# Mutational analysis of a minibinder against an AraC-like ligand binding domain protein

The target is an AraC-like ligand binding domain protein from Pirellulaceae.

Target sequence: MDQLPGKLIDLNDVGSGDDPKPKLLIKTGPMNVMRLVLSAGKSIAEHKAAKEITVQCVAGAVEFTTMGETLRMTPGTMLFLPPGELHSLMATEDSVVLVTKAN

Starting binder sequence: SEEEEFEEEVGDILNDLIVILGYMFKDGAVSKEQIKALQDASVKEKLRFLFGIKDKEVQKYVREFLLEFASMMESEKHRARLLREIKEAENQ

A model of the two together, with the target as the first chain:
Amino acid sequence: MDQLPGKLIDLNDVGSGDDPKPKLLIKTGPMNVMRLVLSAGKSIAEHKAAKEITVQCVAGAVEFTTMGETLRMTPGTMLFLPPGELHSLMATEDSVVLVTKAN
Amino acid sequence: SEEEEFEEEVGDILNDLIVILGYMFKDGAVSKEQIKALQDASVKEKLRFLFGIKDKEVQKYVREFLLEFASMMESEKHRARLLREIKEAENQ
């Protein structure tokens, strides 16, 4: 479990082996933080979250589709969505994406 | 209400988990149609679906994810309820 106050989490340390997995890195009262790991060509189907989210590209590149637009996210870019906003994404490169969600 | 808060908090993380399973395991453990159909299902229905997937690697991931989530919950009542419902779903 990576959630310890005052300890660094290396977002690019996606684990050993052939199959790095999404992980809930942090959960507090007001928020949680999930790291998604996607191989190039993987898509996350259209869905919605019950609360506000931010989405940040940490590594790679993803096409993020929401509100009738497809946005190219590269490292150092982020966006936020209101509750219930439908979205999908597709990794064009091996990617790491950080999703922070209000509780 | 306590029921609404539990359903919202746990239902939302279960939706995330269902979406994750749709892309993480190459054999398509969860389809796009299932993601859509489950979006507004109850916590019990989502758990029954997740623990009904006939793949031990998938079930191990689901259980580990949910146990970690439960350990991080602030409400002891909600955590105890989730743990009970996980056990019930595993024994379906």
């Amino acid at each position: 479990m990576d959630q310890l106050p005052g300890k660094l989490i290396d977002l690019n340390d996606v684990g050993s082996g052939d199959d790095p997995k999404p992980k809930l890195l942090i959960k507090t009262g007001p928020m949680n933080v999930m790291r998604l790991v996607l191989s190039a060509g993987k898509s996350i189907a259209e869905h919605k979250a019950a609360k506000e989210i931010t989405v940040q590209c940490v590594a790679g590149a993803v096409e993020f589709t929401t509100m009738g637009e497809t946005l190219r996210m590269t490292p150092g870019t982020m966006l936020f969505l209101p509750p219930g906003e439908l979205h999908s994404l597709m990794a064009t490169e091996d990617s790491v994406v950080l999703v922070t969600k209000a509780n | 209400s306590e029921e609404e808060e539990f359903e919202e908090e746990v239902g939302d993380i279960l939706n995330d988990l269902i979406v994750i399973l749709g892309y993480m395991f190459k054999d398509g453990a969860v389809s796009k149609e299932q993601i859509k159909a489950l979006q507004d299902a109850s916590v019990k229905e989502k758990l029954r679906f997740l623990f009904g997937i006939k793949d031990k690697e998938v079930q191990k991931y689901v259980r580990e994810f949910l146990l970690e989530f439960a350990s991080m919950m602030e409400s002891e009542k909600h955590r105890a309820r989730l743990l009970r419902e996980i056990k019930e779903a595993e024994n379906q």

All structures and binding outcomes described here are computed predictions, not measurements.

## Helices 1 and 2

Round 1 mutates binder glutamate 9, which forms a salt bridge with target Lys27, to glutamine. With this mutation, the modelled complex seems just as tightly bound as that of the starting design, which remains the template, the best design so far. Gln9 only grazes target Lys27 and Asn103, suggesting that the bridge contributes little.

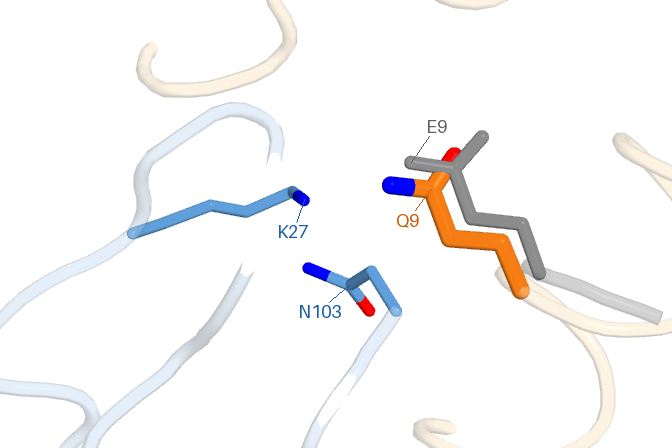
Glutamate 9 to glutamine, with the old side chain in gray, the new one in orange, and target Lys27 and Asn103 in blue. Only one of the repeated predictions is pictured each time, with dashes for its possible hydrogen bonds; the description keeps to bonds found in a majority of the models.

Round 2 changes binder aspartate 16 and glutamate 74 to leucine. Asp16 pairs with target Lys101, and Glu74 hydrogen bonds to the backbone of target Gly29. The variant's predicted affinity is similar to the template's, and neither mutation is kept. Leu16 rests on target Met34, while Leu74 has no stable contact. The new hydrophobic packing may offset the losses, which include contacts from binder Glu9, Phe65 and Phe69.

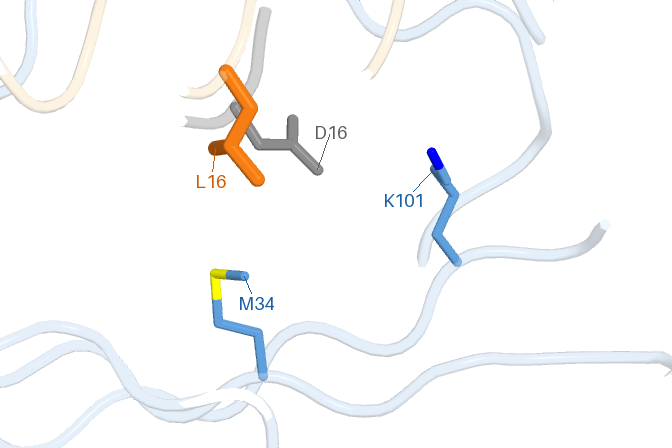
Aspartate 16 to leucine, with target Met34 and Lys101.

Round 3 mutates binder tyrosine 23 to valine and glutamine 39 to leucine. Tyr23 lies against target Pro22, Leu38 and Ile44, while Gln39 touches target Lys48 and hydrogen bonds to its backbone. The pair is predicted to make no difference to binding, and the template stands. Val23 meets target Leu38, Ser43 and Ile44, and Leu39 finds target His47, so replacement packing may compensate for what is lost.

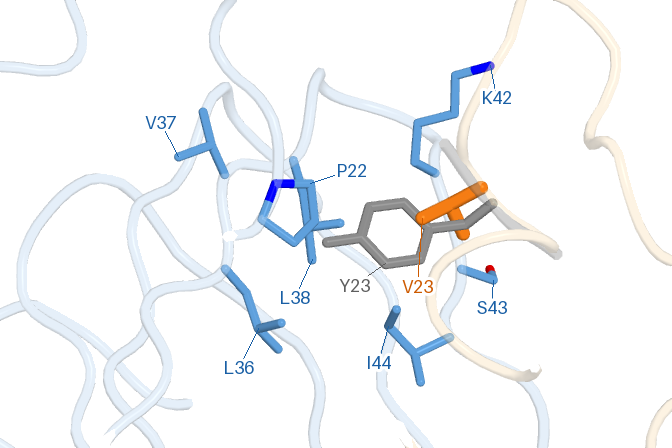
Tyrosine 23 to valine, with target residues including Pro22, Leu38, Ser43 and Ile44.

Round 4 changes binder aspartate 12 to serine. Asp12 packs against target Ala50 and Lys101, hydrogen bonding to the alanine's backbone and forming a salt bridge with the lysine. With serine, the modelled complex seems more tightly bound, and this design becomes the template. Ser12 hydrogen bonds to target Lys101, binder Tyr23 gains target Lys42, and binder Glu8 loses its bridge to target Lys51. Since binder Asp16 already pairs with Lys101, a neutral partner may suffice and cost less to strip of water.

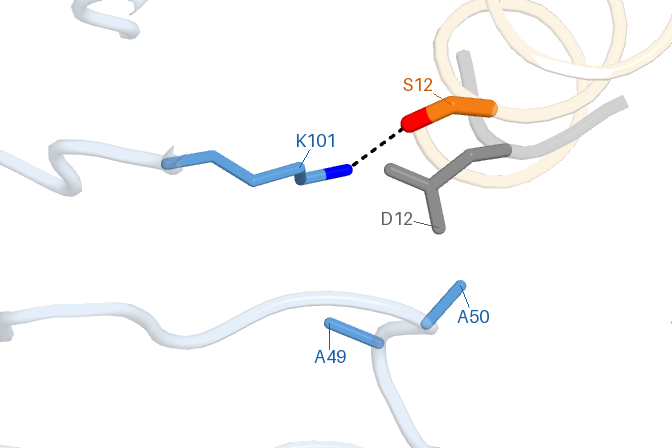
Aspartate 12 to serine, with target Ala49, Ala50 and Lys101.

## Contacts along target Lys21 to Lys27

Round 5 mutates binder glutamine 39 to aspartate and phenylalanine 69 to tyrosine. Gln39 engages target Lys48, and Phe69 sits on target Leu24 and Lys27. Computed affinity is similar to that of the template, which is retained. Asp39 scarcely reaches Lys48, whereas Tyr69 keeps the phenylalanine's partners, probably because the aromatic ring is preserved.

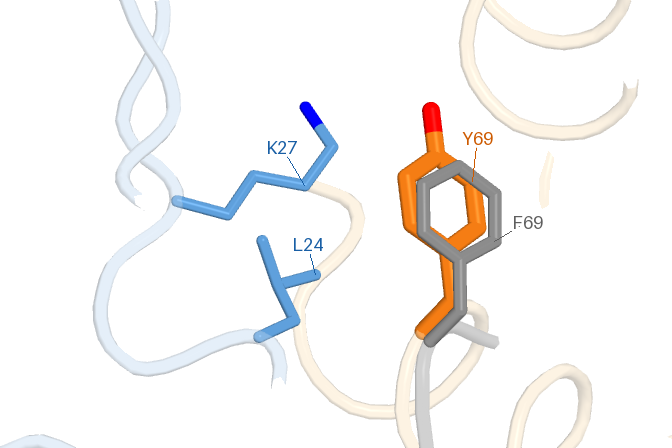
Phenylalanine 69 to tyrosine, with target Leu24 and Lys27.

Round 6 changes binder methionine 24, a loop residue lying against target Lys21 and Pro22, to glutamine. The mutation is expected to leave binding about the same and is not adopted here. Gln24 keeps those contacts, plausibly because it is of similar length. Binder Phe25 and Lys26 gain contacts, while binder Ile20 and Tyr23 lose some.

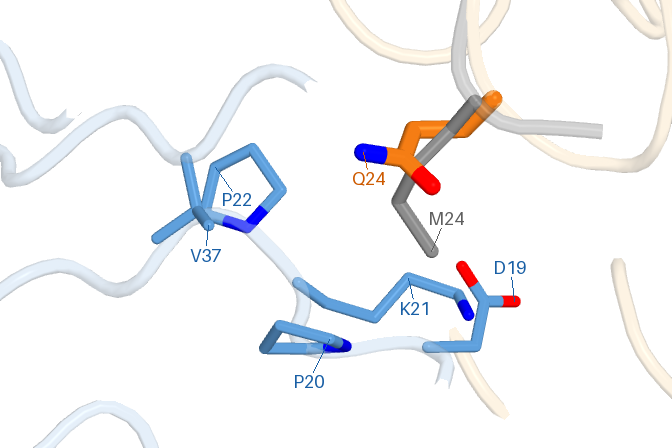
Methionine 24 to glutamine, with target Asp19 to Pro22 and Val37.

Round 7 mutates binder tyrosine 61 to asparagine and glutamate 68 to methionine, both in helix 4. Tyr61 leans on target Lys21 and hydrogen bonds to the backbone of target Pro22; Glu68 brushes target Lys23 and Leu24. With both mutations, the modelled complex seems more loosely bound, and they are dropped. Asn61 keeps Lys21 but lacks the hydrogen bond, Met68 only skims Leu24, and the binder shifts on the target. Asparagine's shorter reach may be responsible, although neither mutation is tested alone.

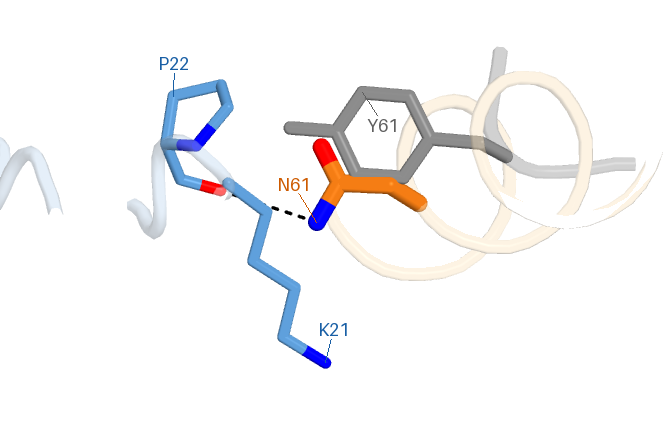
Tyrosine 61 to asparagine, with target Lys21 and Pro22.

Round 8 changes binder glutamate 9, which packs and pairs with target Lys27, to arginine. Predicted affinity is lower than the template's, so glutamate stays. Arg9 makes only marginal contact with target Gly29 and Asn103. Because neutral glutamine is tolerated in round 1, repulsion between arginine and Lys27 is a likelier cause than the missing bridge alone.

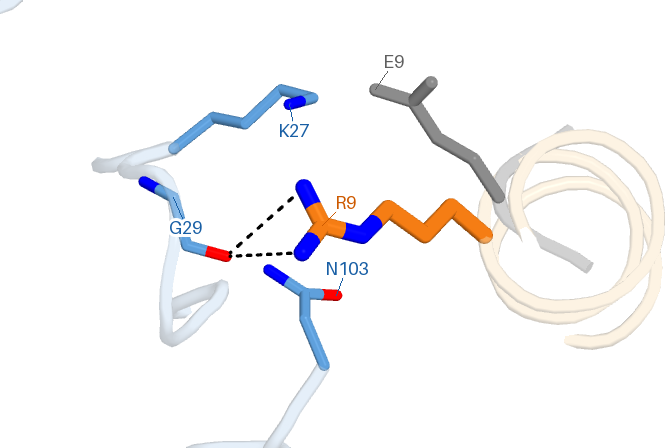
Glutamate 9 to arginine, with target Lys27, Gly29 and Asn103.

Round 9 mutates binder methionine 72, which contacts target Met1, Leu24 and Lys27, to isoleucine. The mutation is predicted to impair binding and is discarded. Ile72 retains only Lys27. Although also hydrophobic, isoleucine is shorter and branches near the backbone, so it probably cannot span the same surface.

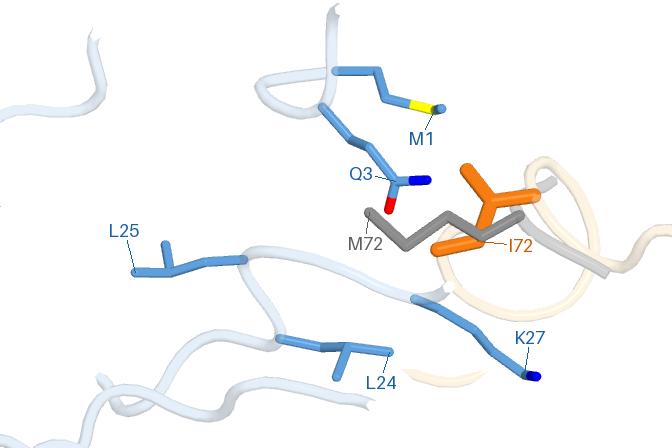
Methionine 72 to isoleucine, with target Met1, Gln3, Leu24, Leu25 and Lys27.

Round 10 changes binder valine 19 and methionine 24 to isoleucine. Val19 touches target His47, and Met24 touches target Lys21 and Pro22. With these mutations, the modelled complex seems just as tightly bound, leaving the template in place. Ile19 stays on His47, and Ile24 keeps Pro22 but not Lys21. Both sites appear to tolerate a change of hydrophobic shape.

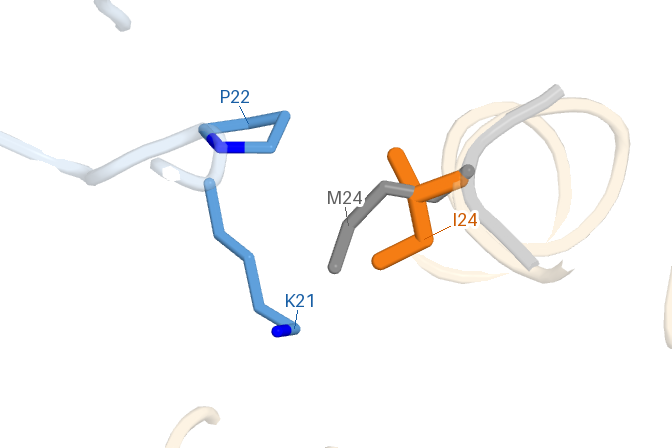
Methionine 24 to isoleucine, with target Lys21 and Pro22.

Round 11 combines binder valine 19 to isoleucine with methionine 72 to lysine. The valine meets target His47, and the methionine meets target Met1, Leu24 and Lys27. The variant's computed affinity is close to the template's, and it is not kept. Ile19 again holds His47, while Lys72 packs against target Gln3 and Lys27 and hydrogen bonds to the Leu24 backbone. Together with round 9, this suggests that length and flexibility matter more than hydrophobicity at position 72.

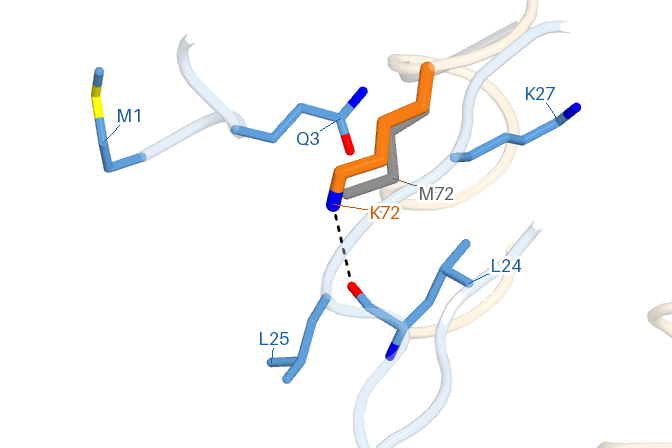
Methionine 72 to lysine, with target Met1, Gln3, Leu24, Leu25 and Lys27.

## The binder's loops and the interface margins

Round 12 mutates binder methionine 24 to glutamine and lysine 56 to glutamate. Met24 rests on target Lys21 and Pro22, while Lys56 has no lasting contact. The pair is predicted to make no difference to binding and is set aside. Gln24 preserves the methionine's contacts, and Glu56 does not engage the target, which may explain why reversing its charge is tolerated.

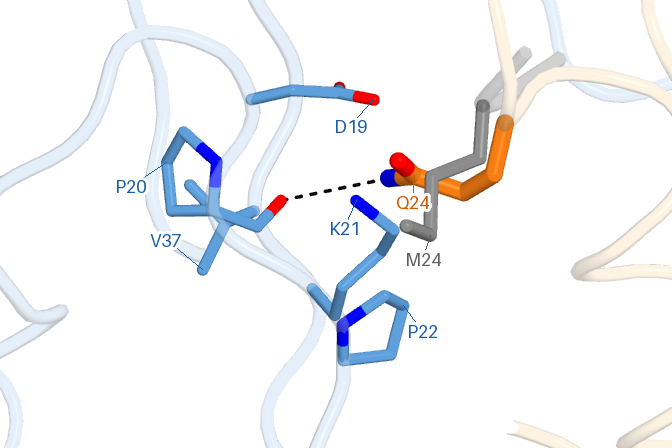
Methionine 24 to glutamine, with target residues including Lys21 and Pro22.

Round 13 pairs binder methionine 24 to glutamine with glutamate 90 to methionine. Of the original residues, only Met24 consistently touches the target, at Lys21 and Pro22. With this pair, the modelled complex seems as tightly bound as before, and the template is unchanged. Gln24 now packs only against Pro22, and Met90 finds no partner. Binder Phe25 takes up target Lys21, perhaps compensating.

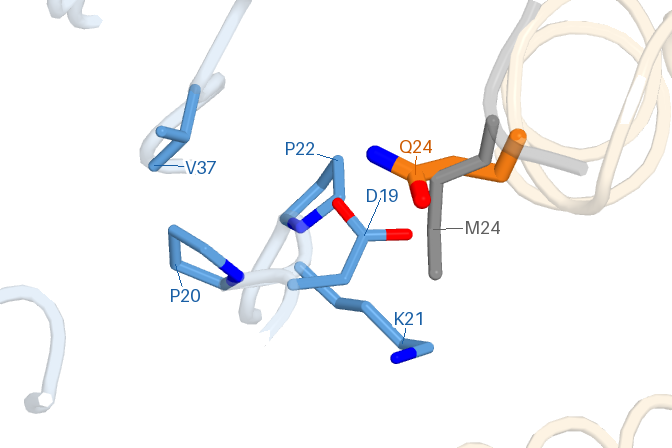
Methionine 24 to glutamine, shown beside target Asp19 to Pro22 and Val37.

Round 14 changes binder methionine 73, a loop residue in glancing contact with target Lys27, to glutamate. Predicted affinity is higher than the template's, and the variant replaces it. Glu73 forms a salt bridge with Lys27, binder Ile13 reaches target Asn32, and the backbone of binder Lys26 hydrogen bonds to target Lys42. The likely benefit is that an underused hydrophobic side chain gives way to a complementary charge.

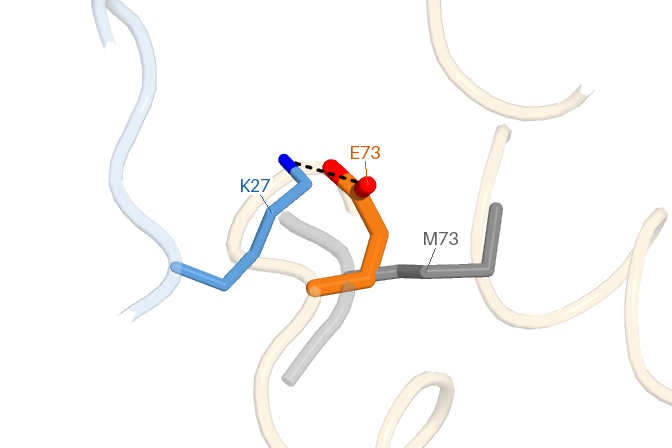
Methionine 73 to glutamate, with target Lys27.

Round 15 mutates binder methionine 24 to glutamine and valine 43 to proline. Met24 contacts target Lys21 and Pro22, whereas Val43, in helix 3, has no stable partner on the target. The combination is predicted to improve binding and becomes the template. Gln24 keeps the same neighbours, and Pro43 acquires none. Binder Glu9 gains packing with target Asn103, and binder Phe25 with target Lys21, but other contacts disappear, leaving no clear explanation. Glutamine is neutral on the earlier template, so proline may help by stiffening the backbone, but it is not tested alone.

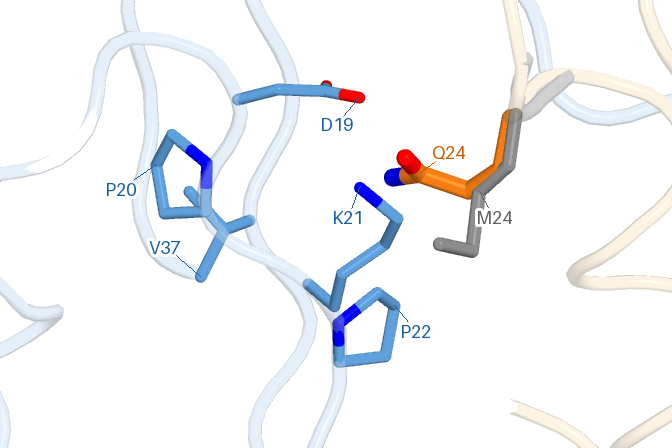
Methionine 24 to glutamine, with target Asp19, Pro20, Lys21, Pro22 and Val37.

Round 16 changes binder isoleucine 35, which lightly brushes target Ala45, Glu46 and His47, to tyrosine. With tyrosine, the modelled complex seems just as tightly bound, so isoleucine stays. Tyr35 lies against His47 and hydrogen bonds to the backbone of target Lys48, but binder Gln39 loses its own hold on that lysine. One interaction apparently substitutes for another.

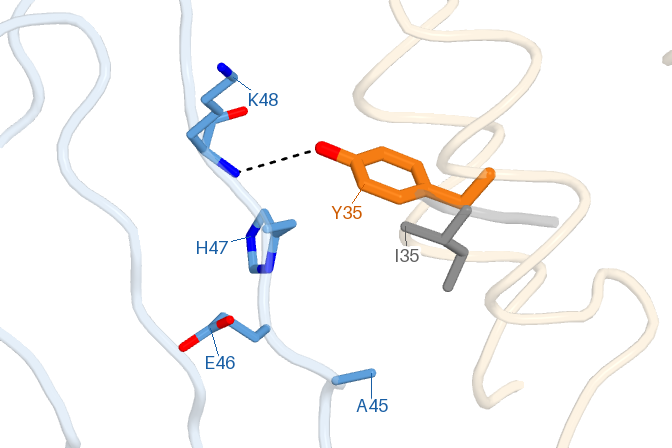
Isoleucine 35 to tyrosine, with target Ala45, Glu46, His47 and Lys48.

## The surfaces around target Pro22, Leu24 and Met34

Round 17 mutates binder glutamine 24 to tyrosine and methionine 72 to tryptophan. Gln24 touches target Lys21 and Pro22, and Met72 now touches target Met1, Gln3, Leu24 and Lys27. Computed affinity is lower than the template's, and both mutations are dropped. Tyr24 covers target Asp19 to Pro22 and hydrogen bonds to the Asp19 backbone, while Trp72 adds target Leu25 and Ile26 but loses Met1. These broader contacts do not explain the result; either rigid ring might fit with some strain.

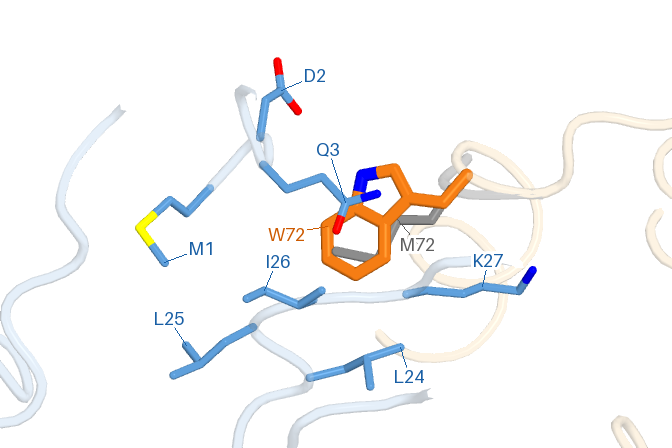
Methionine 72 to tryptophan, with target Met1 to Gln3 and Leu24 to Lys27.

Round 18 changes binder isoleucine 20 to phenylalanine and arginine 81 to lysine. Ile20 sits on target Pro22 and Met34, and Arg81 makes no persistent contact. The pair is expected to improve binding and is carried forward as the template. Phe20 keeps those partners and adds target Leu36, while Lys81 stays unengaged. Elsewhere, binder Glu9 gains a hydrogen bond to target Asn32, and binder Tyr61 loses its bond to the Pro22 backbone. Fuller coverage of the hydrophobic patch is a plausible cause, although the mutations are not separated.

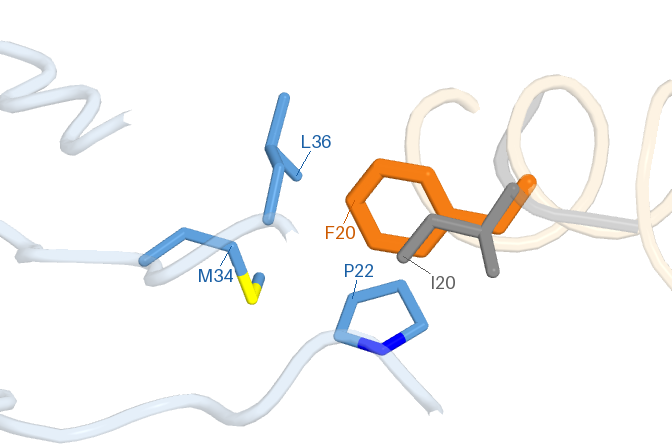
Isoleucine 20 to phenylalanine, with target Pro22, Met34 and Leu36.

Round 19 mutates binder phenylalanine 20, which covers target Pro22, Met34 and Leu36, to glutamine. With glutamine, the modelled complex seems just as tightly bound, and the template keeps phenylalanine. Gln20 holds only Pro22, but binder Glu64 gains a salt bridge to target Lys21, and the backbone of binder Tyr23 hydrogen bonds to target Lys42. These gains may offset the lost packing, and the result cautions against crediting round 18 to the ring alone.

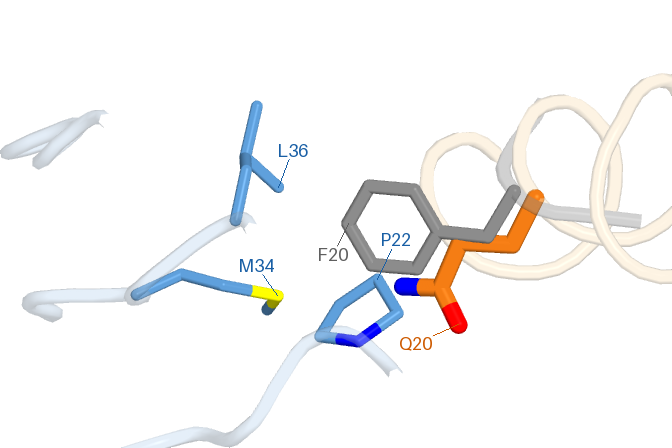
Phenylalanine 20 to glutamine, with target Pro22, Met34 and Leu36.

## The interface as a whole

The best design overall comes from round 18 and is predicted to bind far better than the starting design. It carries aspartate 12 to serine, isoleucine 20 to phenylalanine, methionine 24 to glutamine, valine 43 to proline, methionine 73 to glutamate and arginine 81 to lysine. Its interface is modelled with confidence.

Final binder sequence: SEEEEFEEEVGSILNDLIVFLGYQFKDGAVSKEQIKALQDASPKEKLRFLFGIKDKEVQKYVREFLLEFASMEESEKHRAKLLREIKEAENQ

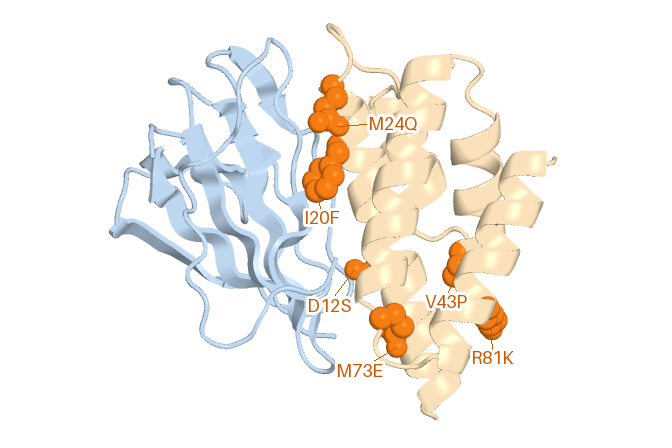
The final complex, with the target in pale blue, the binder in pale orange, and side chains that differ from the start as orange spheres.

The predictions favor a binder that covers the target's hydrophobic strand residues and meets the surrounding lysines with acidic or polar groups. Binder Glu9 and Glu73 pair with target Lys27, and binder Asp16, Asp40 and Glu68 pair with target Lys101, Lys48 and Lys23, respectively. Placement matters more than total charge: glutamate is preferred to methionine at position 73, but small, neutral serine is preferred to aspartate at position 12.

For packing, the favored design places binder Phe20 and Phe65 on target Met34, binder Tyr23 on target Leu38 and Ile44, binder Val19 on target His47, and an aromatic ring at binder position 69 on target Leu24 and Lys27. Binder position 72 does best with a long, flexible chain such as methionine. Binder positions 19, 20, 23, 24 and 39 accept some variation, and Pro43 and Lys81 belong to favored combinations without steadily touching the target.

The predictions disfavor arginine at binder position 9 and isoleucine at 72, as well as asparagine 61 combined with methionine 68, and bulky aromatics at 24 and 72 together. They favor side chains whose reach and charge suit the local surface over those that simply add contact.